# A helical minibinder against a DUF695 protein

The starting design was a three-helix minibinder of 71 residues, set against a DUF695 domain-containing protein from Burkholderiales. Every structure and outcome described here was predicted, and none was measured.

Target sequence: MNVRIRFFYRWMHSAHGHPPILREARNINDLPFGESHPFYVLSGALSDFLENRHGDLDEAMHAVEKVDDGALDSFETGGEGFTHHITRSRVRFEHSVFGECPEWPIWCCTLAQYKAALEGYRRFLDMPKSLDSELIIELPDGVPVNCQ

Starting binder sequence: RRRLSPENRERVRKYILRINEAESVEEIEEILEEAKELIRRLMPPEEAEKAIRWATRYARKKAPDRFFPGQ

Modelled complex:
Amino acid sequence: MNVRIRFFYRWMHSAHGHPPILREARNINDLPFGESHPFYVLSGALSDFLENRHGDLDEAMHAVEKVDDGALDSFETGGEGFTHHITRSRVRFEHSVFGECPEWPIWCCTLAQYKAALEGYRRFLDMPKSLDSELIIELPDGVPVNCQ
Amino acid sequence: RRRLSPENRERVRKYILRINEAESVEEIEEILEEAKELIRRLMPPEEAEKAIRWATRYARKKAPDRFFPGQ
């Protein structure tokens, strides 16, 4: 079954403030109770593209196009959570603080999967910032050649 | 590039993961503040603030997950 990602807003709760809404990306594949989808690294890494920094997301999308057509061999981006190392053969994620660890492993998806995720996220960010806004996307099938 | 030692990565990771066992939003925020102090001690200032911003986003997601499921 293809990986699906749901983009949505939910209430953020704080001991000290208003419960503003929080932007989320979450895998919604049917899994046994309590199990995370392996693509949770990708969903988590999307939050590195902060809502008020569309420029970073657009830059990554442009880089993906250049890498895909061979104009650029590789591109590195990301932020406070993950580093995204982009090549034609795969996109590799490493947690910026912990590196490789059980909860946030070094992990890879295909370039096509990454591209679809960015395009979906861009479409979602163009929707109103509202609890009513939701977008579900389906990622293309594929396994990266390797995660090196 | 300067990385935390494996031991110090483990210390920070364990603090962050305590958020998953918290019993209230207040406890999550207390754990986060302790983690911020640890991160500031272990990392250069620029890297520390970057890590703190990530940890803050992590904590803010966990309160809804833990105490307000089904939103």

The binder's first helix lay against target Phe98, Glu103 and Trp104, and its second touched the target loop from Ser14 to His16. The third helix ran from target Glu80 and Asp48 toward Met12 and Arg10, with the tail reaching Trp11 and His13. Each mutant was made from, and compared with, the best design so far, called the template.

## The third helix and the contacts around target His13

Binder arginine 53, which lay against target Glu80 in a salt bridge, was changed to tryptophan. Predicted binding was weaker. The indole touched target Leu50 and Glu80, but neither it nor binder Arg57 paired with the acid, which probably left that charge poorly compensated in this setting.

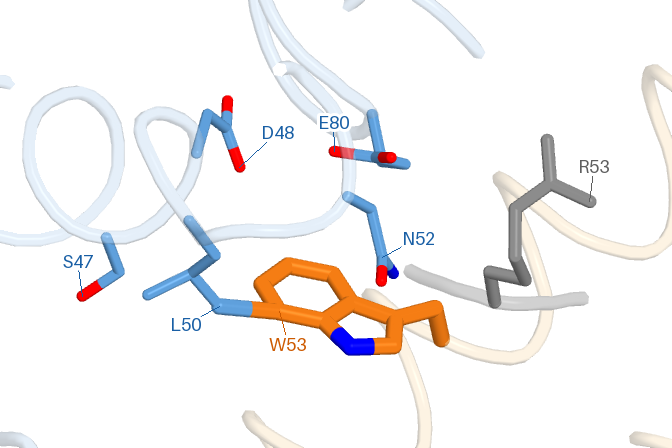
Arginine 53 to tryptophan, with the old side chain gray, the new one orange, and target residues including Asp48, Leu50 and Glu80 blue. The close-ups each come from a single predicted structure, whose polar contacts are dashed; the text counts only contacts that most of the models share.

One mutant combined glutamate 26 to serine, glutamate 29 to tryptophan, lysine 50 to glutamate and lysine 61 to glutamate. The original glutamates had met the target loop around Ala15, and the lysines had touched target Glu80 and Glu24, respectively. The calculation strongly disfavored the combination, and no reliable pose emerged. Placing acids beside acids may have contributed, though no edit could be singled out.

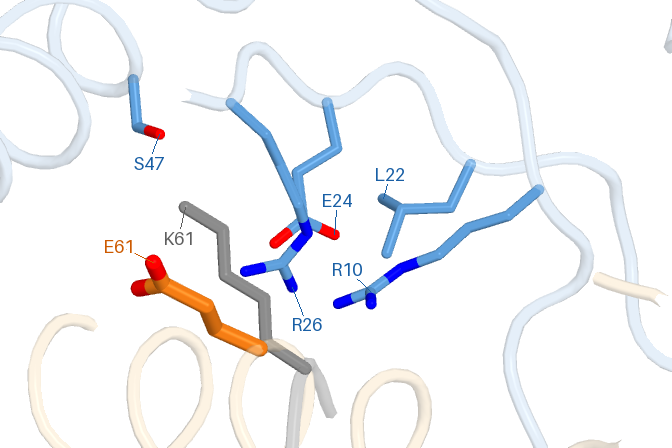
Lysine 61 to glutamate, with target Arg10, Glu24 and Arg26.

In the binder's tail, phenylalanine 68 to glutamate replaced a ring resting on target His13. Predicted binding was essentially unchanged, and the template was kept. The glutamate found no lasting partner, suggesting that the ring's contact had been dispensable.

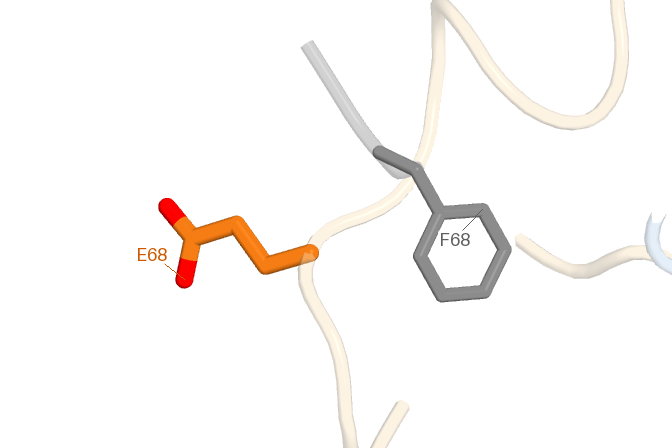
Phenylalanine 68 to glutamate, with the old binder laid onto the new pose and no target residue near enough to draw.

Glutamate 29 to proline altered a second-helix residue that hydrogen-bonded to target Ser14, His16 and the backbone of Ala15. This mutant underperformed in silico. Proline made no persistent contact and, lacking a backbone amide hydrogen, may also have disturbed the helix.

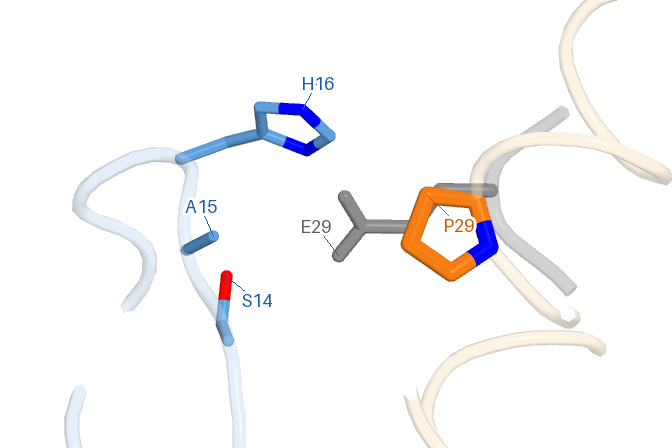
Glutamate 29 to proline, beside target Ser14, Ala15 and His16.

## The Trp104 patch and the binder's tail

Binder leucine 17, which leaned on target Glu103 and Trp104, was changed to lysine. The edit was disfavored by the calculation. Despite the nearby acid, lysine did not settle against the target, so nonpolar packing seemed more useful here than an added charge.

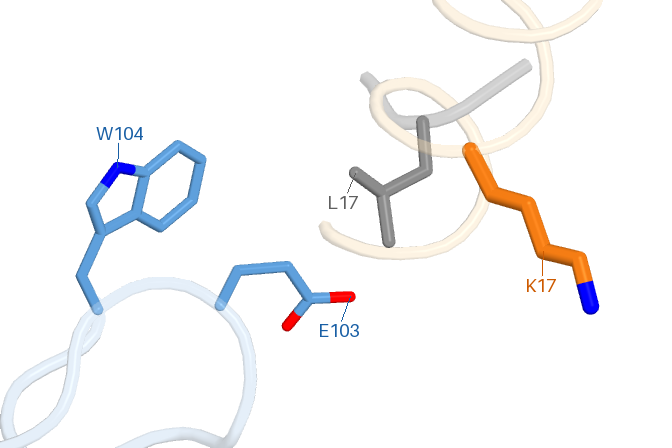
Leucine 17 to lysine, beside target Glu103 and Trp104.

Arginine 53 to tyrosine, tryptophan 54 to phenylalanine, lysine 61 to leucine and glutamine 71 to threonine came together. On the target, the arginine had touched Glu80; the tryptophan Glu80, Gly81, His95, Phe98 and Trp104; the lysine Glu24; and the glutamine Trp11 and His13. Predicted binding was far weaker. The binder could not be placed with confidence, leaving the cause unresolved.

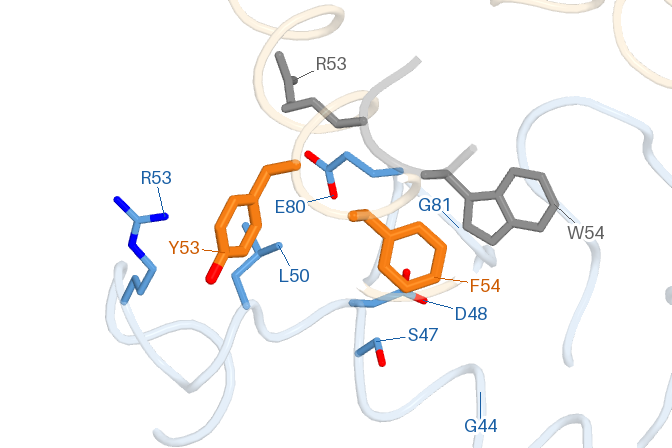
Tryptophan 54 to phenylalanine and arginine 53 to tyrosine, near target Asp48, Glu80 and Gly81.

Glutamine 71 to tryptophan replaced the terminal residue, which touched target Trp11 and hydrogen-bonded to His13. The calculation had no clear preference, so the template stood. A backbone hydrogen bond with target Arg26 replaced those contacts, as might be expected of an adaptable chain end.

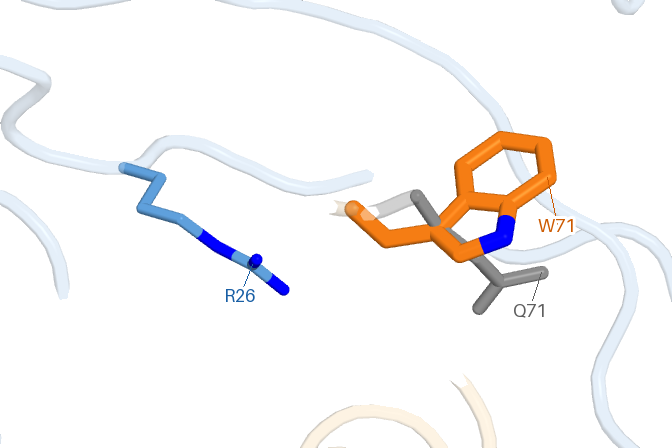
Glutamine 71 to tryptophan near target Arg26, with the old binder laid onto the new pose.

Binder arginine 13 lay along target Phe98, Cys101 and Glu103, forming a salt bridge with the last. When it was changed to glutamine, predicted binding weakened. Glutamine still touched Phe98 and Cys101 but offered Glu103 only a neutral hydrogen bond, which suggested that the charge mattered.

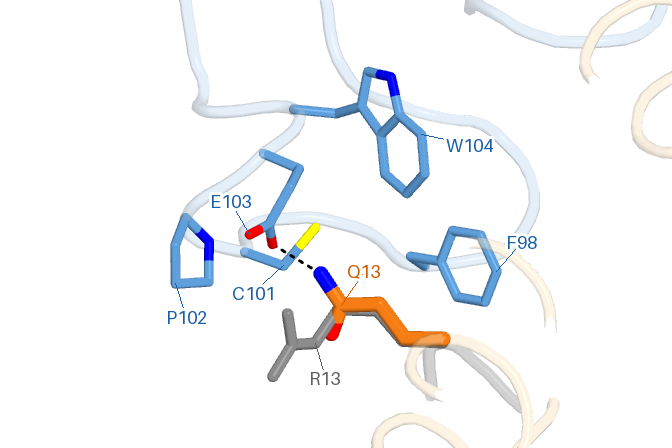
Arginine 13 to glutamine, with target Phe98, Cys101 and Glu103.

## The end of the third helix

Alanine 63 to isoleucine enlarged a binder residue that had no consistent target contact. The mutant outperformed the template in silico and took its place. Isoleucine reached target His13, probably supplying packing that a methyl group was too short to provide.

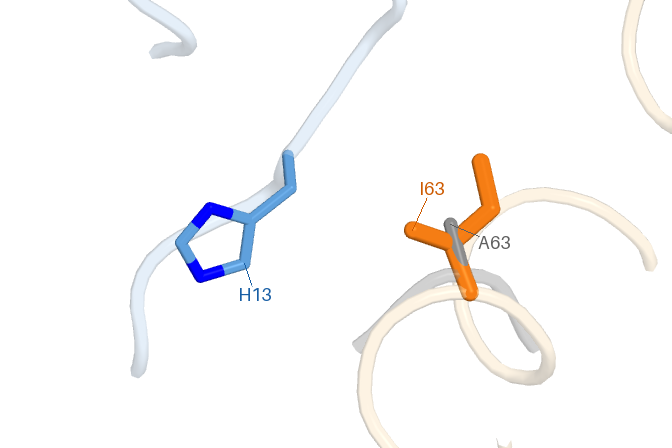
Alanine 63 to isoleucine, beside target His13.

Next door, binder proline 64, which touched target Arg10, was changed to threonine. Predicted binding was stronger, and the edit was carried forward. Threonine settled against target Trp11 and Met12 and hydrogen-bonded to the backbone of His13. That bond, which proline could not donate, plausibly helped outweigh losses such as the salt bridge from binder Asp65 to target Arg26.

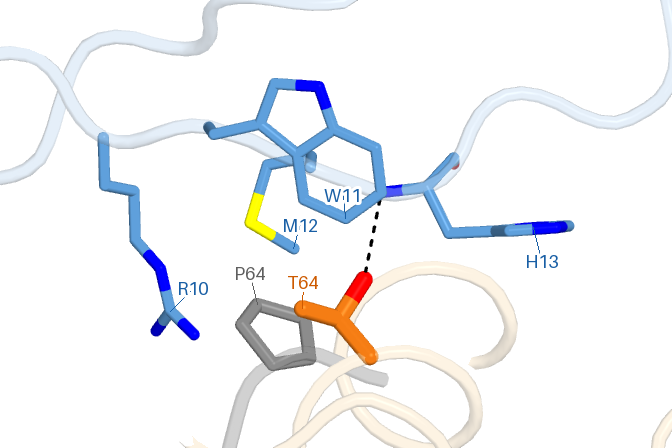
Proline 64 to threonine, with target Arg10, Trp11, Met12 and His13.

## Around target Phe98 and Met12

Arginine 9 to tryptophan changed a first-helix residue lying on target Phe98. It was strongly disfavored by the calculation. The indole touched target Val97 as well as Phe98, while binder Trp54 lost target Gly81 and binder Arg57 packed less against Glu80. The bulky ring may have unsettled the third helix's fit, though the contacts did not fully explain so large a penalty.

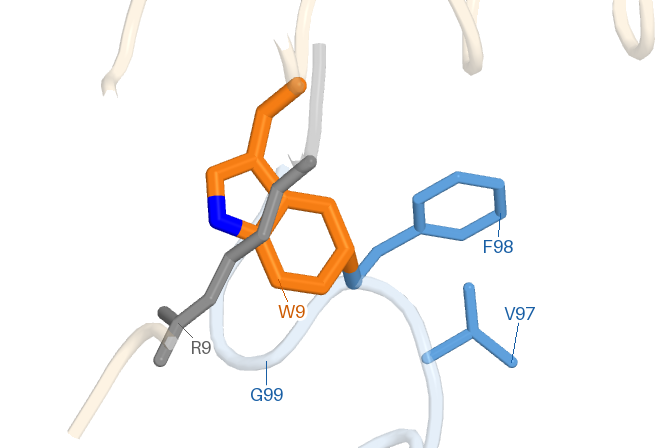
Arginine 9 to tryptophan, beside target Val97, Phe98 and Gly99.

Another mutant joined arginine 13 to lysine, isoleucine 16 to valine, lysine 61 to glutamine and aspartate 65 to threonine. On the target, the arginine had engaged Phe98, Cys101 and Glu103, and the others Phe98, Met12 and Arg10, respectively. It underperformed by a wide margin in silico. The pose shifted: Lys13 kept the bridge to target Glu103, but Val16 and Gln61 only grazed their partners, and Thr65 met target Phe33 instead of Arg10. Individual effects could not be separated.

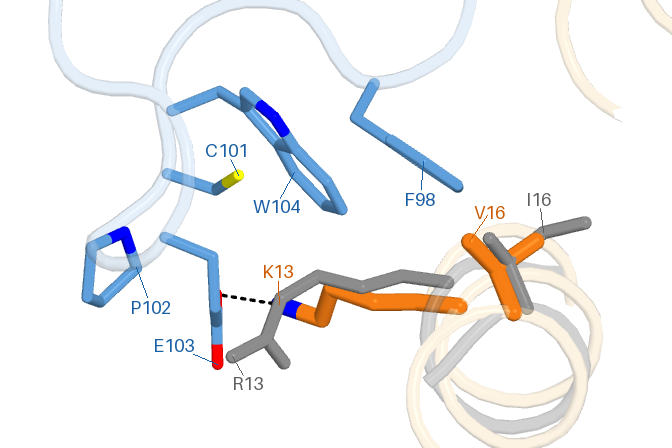
Arginine 13 to lysine and isoleucine 16 to valine, with target Phe98, Glu103 and Trp104.

Threonine 64 to leucine replaced the side chain that touched target Trp11 and Met12 and bonded to the His13 backbone. Weaker predicted binding followed. Leucine contacted target Arg10, Met12 and Leu22 and made a backbone hydrogen bond with Arg10, but both it and binder Ile63 lost His13. Extra nonpolar surface apparently could not replace that anchorage.

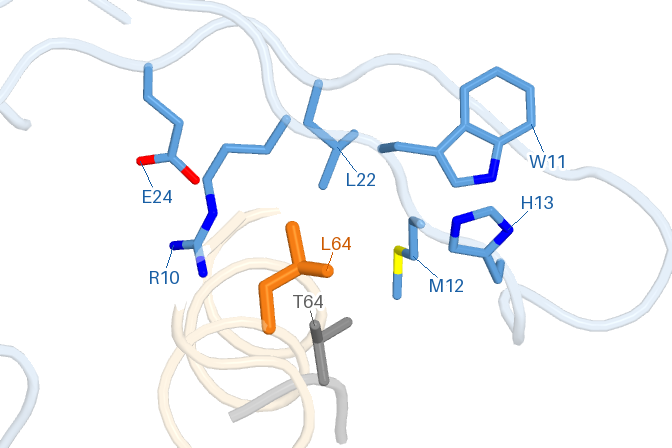
Threonine 64 to leucine, with target Arg10, Met12, His13 and Leu22.

Binder arginine 13, still touching target Phe98 and Cys101 and paired with Glu103, was changed to valine. Predicted binding was much weaker. Valine touched Phe98 and Glu103 without any polar bond. Together with the glutamine result, this suggested that the site rewarded both reach and positive charge.

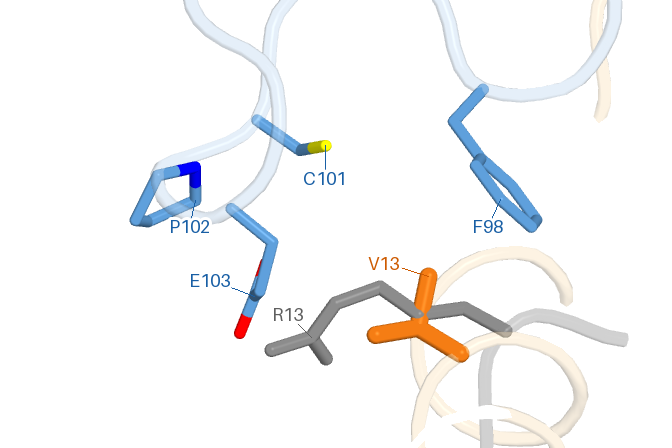
Arginine 13 to valine, with target Phe98, Cys101 and Glu103.

## The Asp48 and Glu80 patch and the surrounding loops

Arginine 53 to tryptophan was tried with arginine 57 to lysine, lysine 61 to arginine and aspartate 65 to tyrosine. Both original arginines had paired with target Glu80, the lysine had touched Met12, and the aspartate had paired with Arg10. The calculation favored this mutant, which became the template.

Binder Lys57 bridged target Asp48 and Glu80 and hydrogen-bonded to Ser47, while binder Trp53 lay against target Arg53, His54 and Glu80. Binder Glu49 gained polar bonds to target Arg53 and His54, and binder Arg61 and Tyr65 rested on target Met12 and Arg10. Since the tryptophan alone had been disfavored, its effect probably depended on context, perhaps on Lys57 satisfying Glu80. The gain could be credited only to the group.

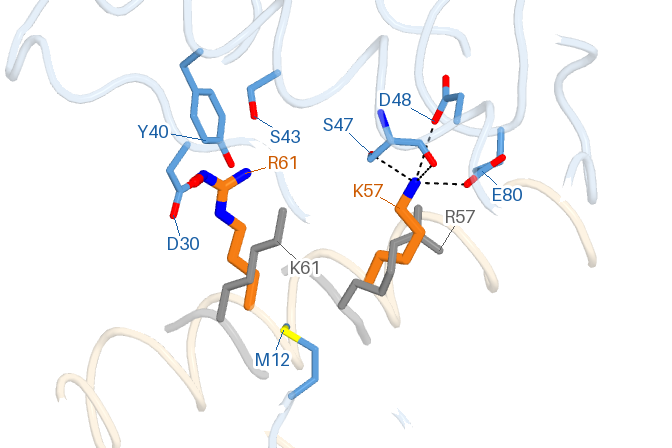
Arginine 57 to lysine and lysine 61 to arginine, with target Met12, Ser47, Asp48 and Glu80.

Glutamate 29 to aspartate shortened a binder side chain that by now touched only target Ala15. The two designs performed about equally in silico, and glutamate stayed. Aspartate kept the contact, so length seemed to matter little there.

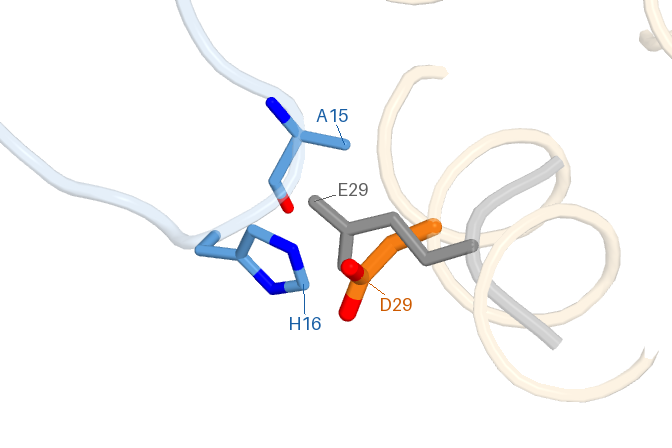
Glutamate 29 to aspartate, beside target Ala15 and His16.

Lysine 57 to histidine replaced the binder's link to target Ser47, Asp48 and Glu80. The calculation disfavored it heavily. Histidine held no stable contact, and binder Glu49 lost its bonds to target Arg53 and His54. A shorter, mostly neutral side chain presumably could not span the two acids.

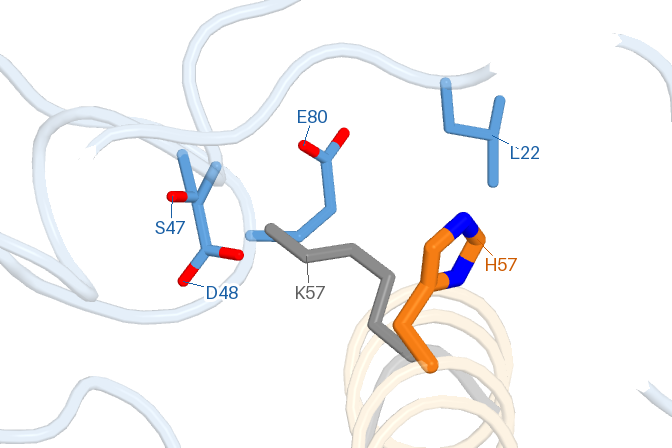
Lysine 57 to histidine, with target Ser47, Asp48 and Glu80.

Binder tryptophan 54, nestled among target Glu80, Gly81, His95, Phe98 and Trp104 and hydrogen-bonded to His95, was changed to threonine. Predicted binding weakened sharply. Threonine kept a bond to His95 and touched the aromatic residues, but missed Glu80 and Gly81, and neighboring binder residues lost contacts too. Filling the site appeared to matter beyond the hydrogen bond alone.

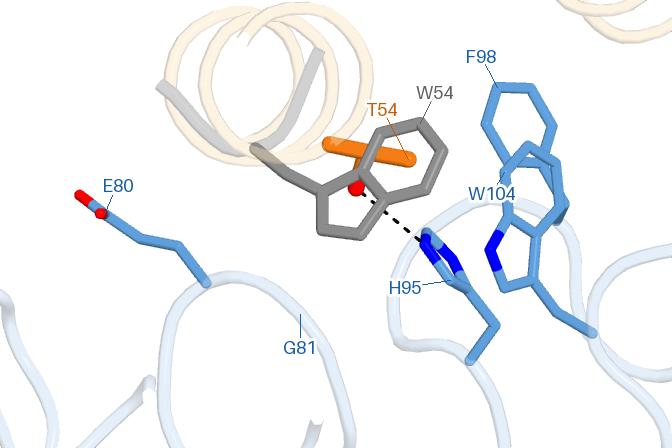
Tryptophan 54 to threonine, with target Glu80, Gly81, His95, Phe98 and Trp104.

Arginine 13 to tyrosine, methionine 43 to valine, tryptophan 54 to tyrosine and tyrosine 58 to serine were combined. On the target, the arginine had paired with Glu103, the methionine had brushed Val97, the tryptophan had filled the His95 site, and the tyrosine had rested on Trp104. The mutant greatly underperformed in silico, with no dependable pose. Disturbing several central contacts at once was a plausible cause.

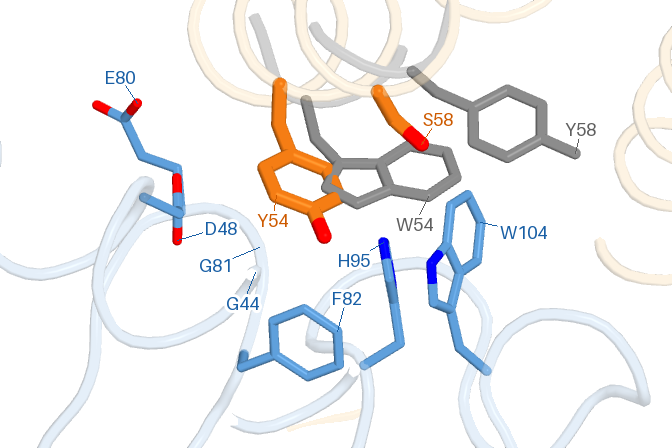
Tryptophan 54 to tyrosine and tyrosine 58 to serine, with target Glu80, His95 and Trp104.

## The whole interface

The best design carried tryptophan 53, lysine 57, arginine 61, isoleucine 63, threonine 64 and tyrosine 65. Its interface was modelled with confidence, and its predicted binding was far stronger than that of the starting design.

Final binder sequence: RRRLSPENRERVRKYILRINEAESVEEIEEILEEAKELIRRLMPPEEAEKAIWWATKYARRKITYRFFPGQ

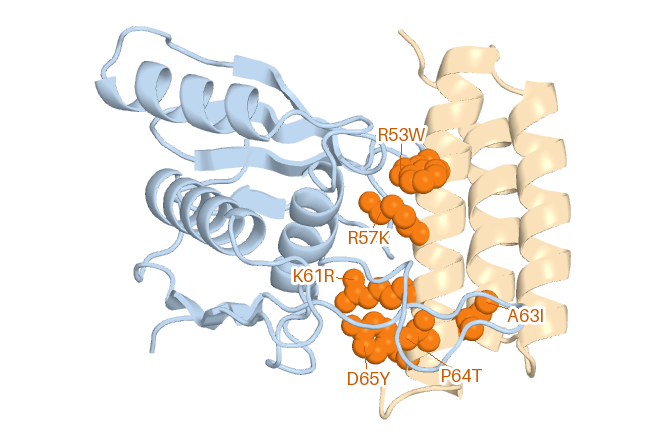
The final complex, with the target pale blue, the binder pale orange and side chains that differ from the start as orange spheres.

The predictions favored a large aromatic residue, tryptophan, at binder position 54, reaching from target Glu80 to Phe98 and Trp104. They also favored long, positive side chains facing the target's acids: arginine at 13 for Glu103, and lysine at 57 for Asp48 and Glu80. Nonpolar leucine at 17 suited target Trp104, while isoleucine at 63 and a small hydrogen-bond donor, threonine, at 64 engaged the His13 loop. Binder Trp53, Arg61 and Tyr65 were supported only as a set with Lys57.

The calculations argued against shrinking binder position 54, shortening and neutralizing 13 or 57, and placing tryptophan at 9, lysine at 17 or proline at 29. They were indifferent to aspartate at 29 and to the single edits at tail positions 68 and 71, making these the likeliest places to tolerate change.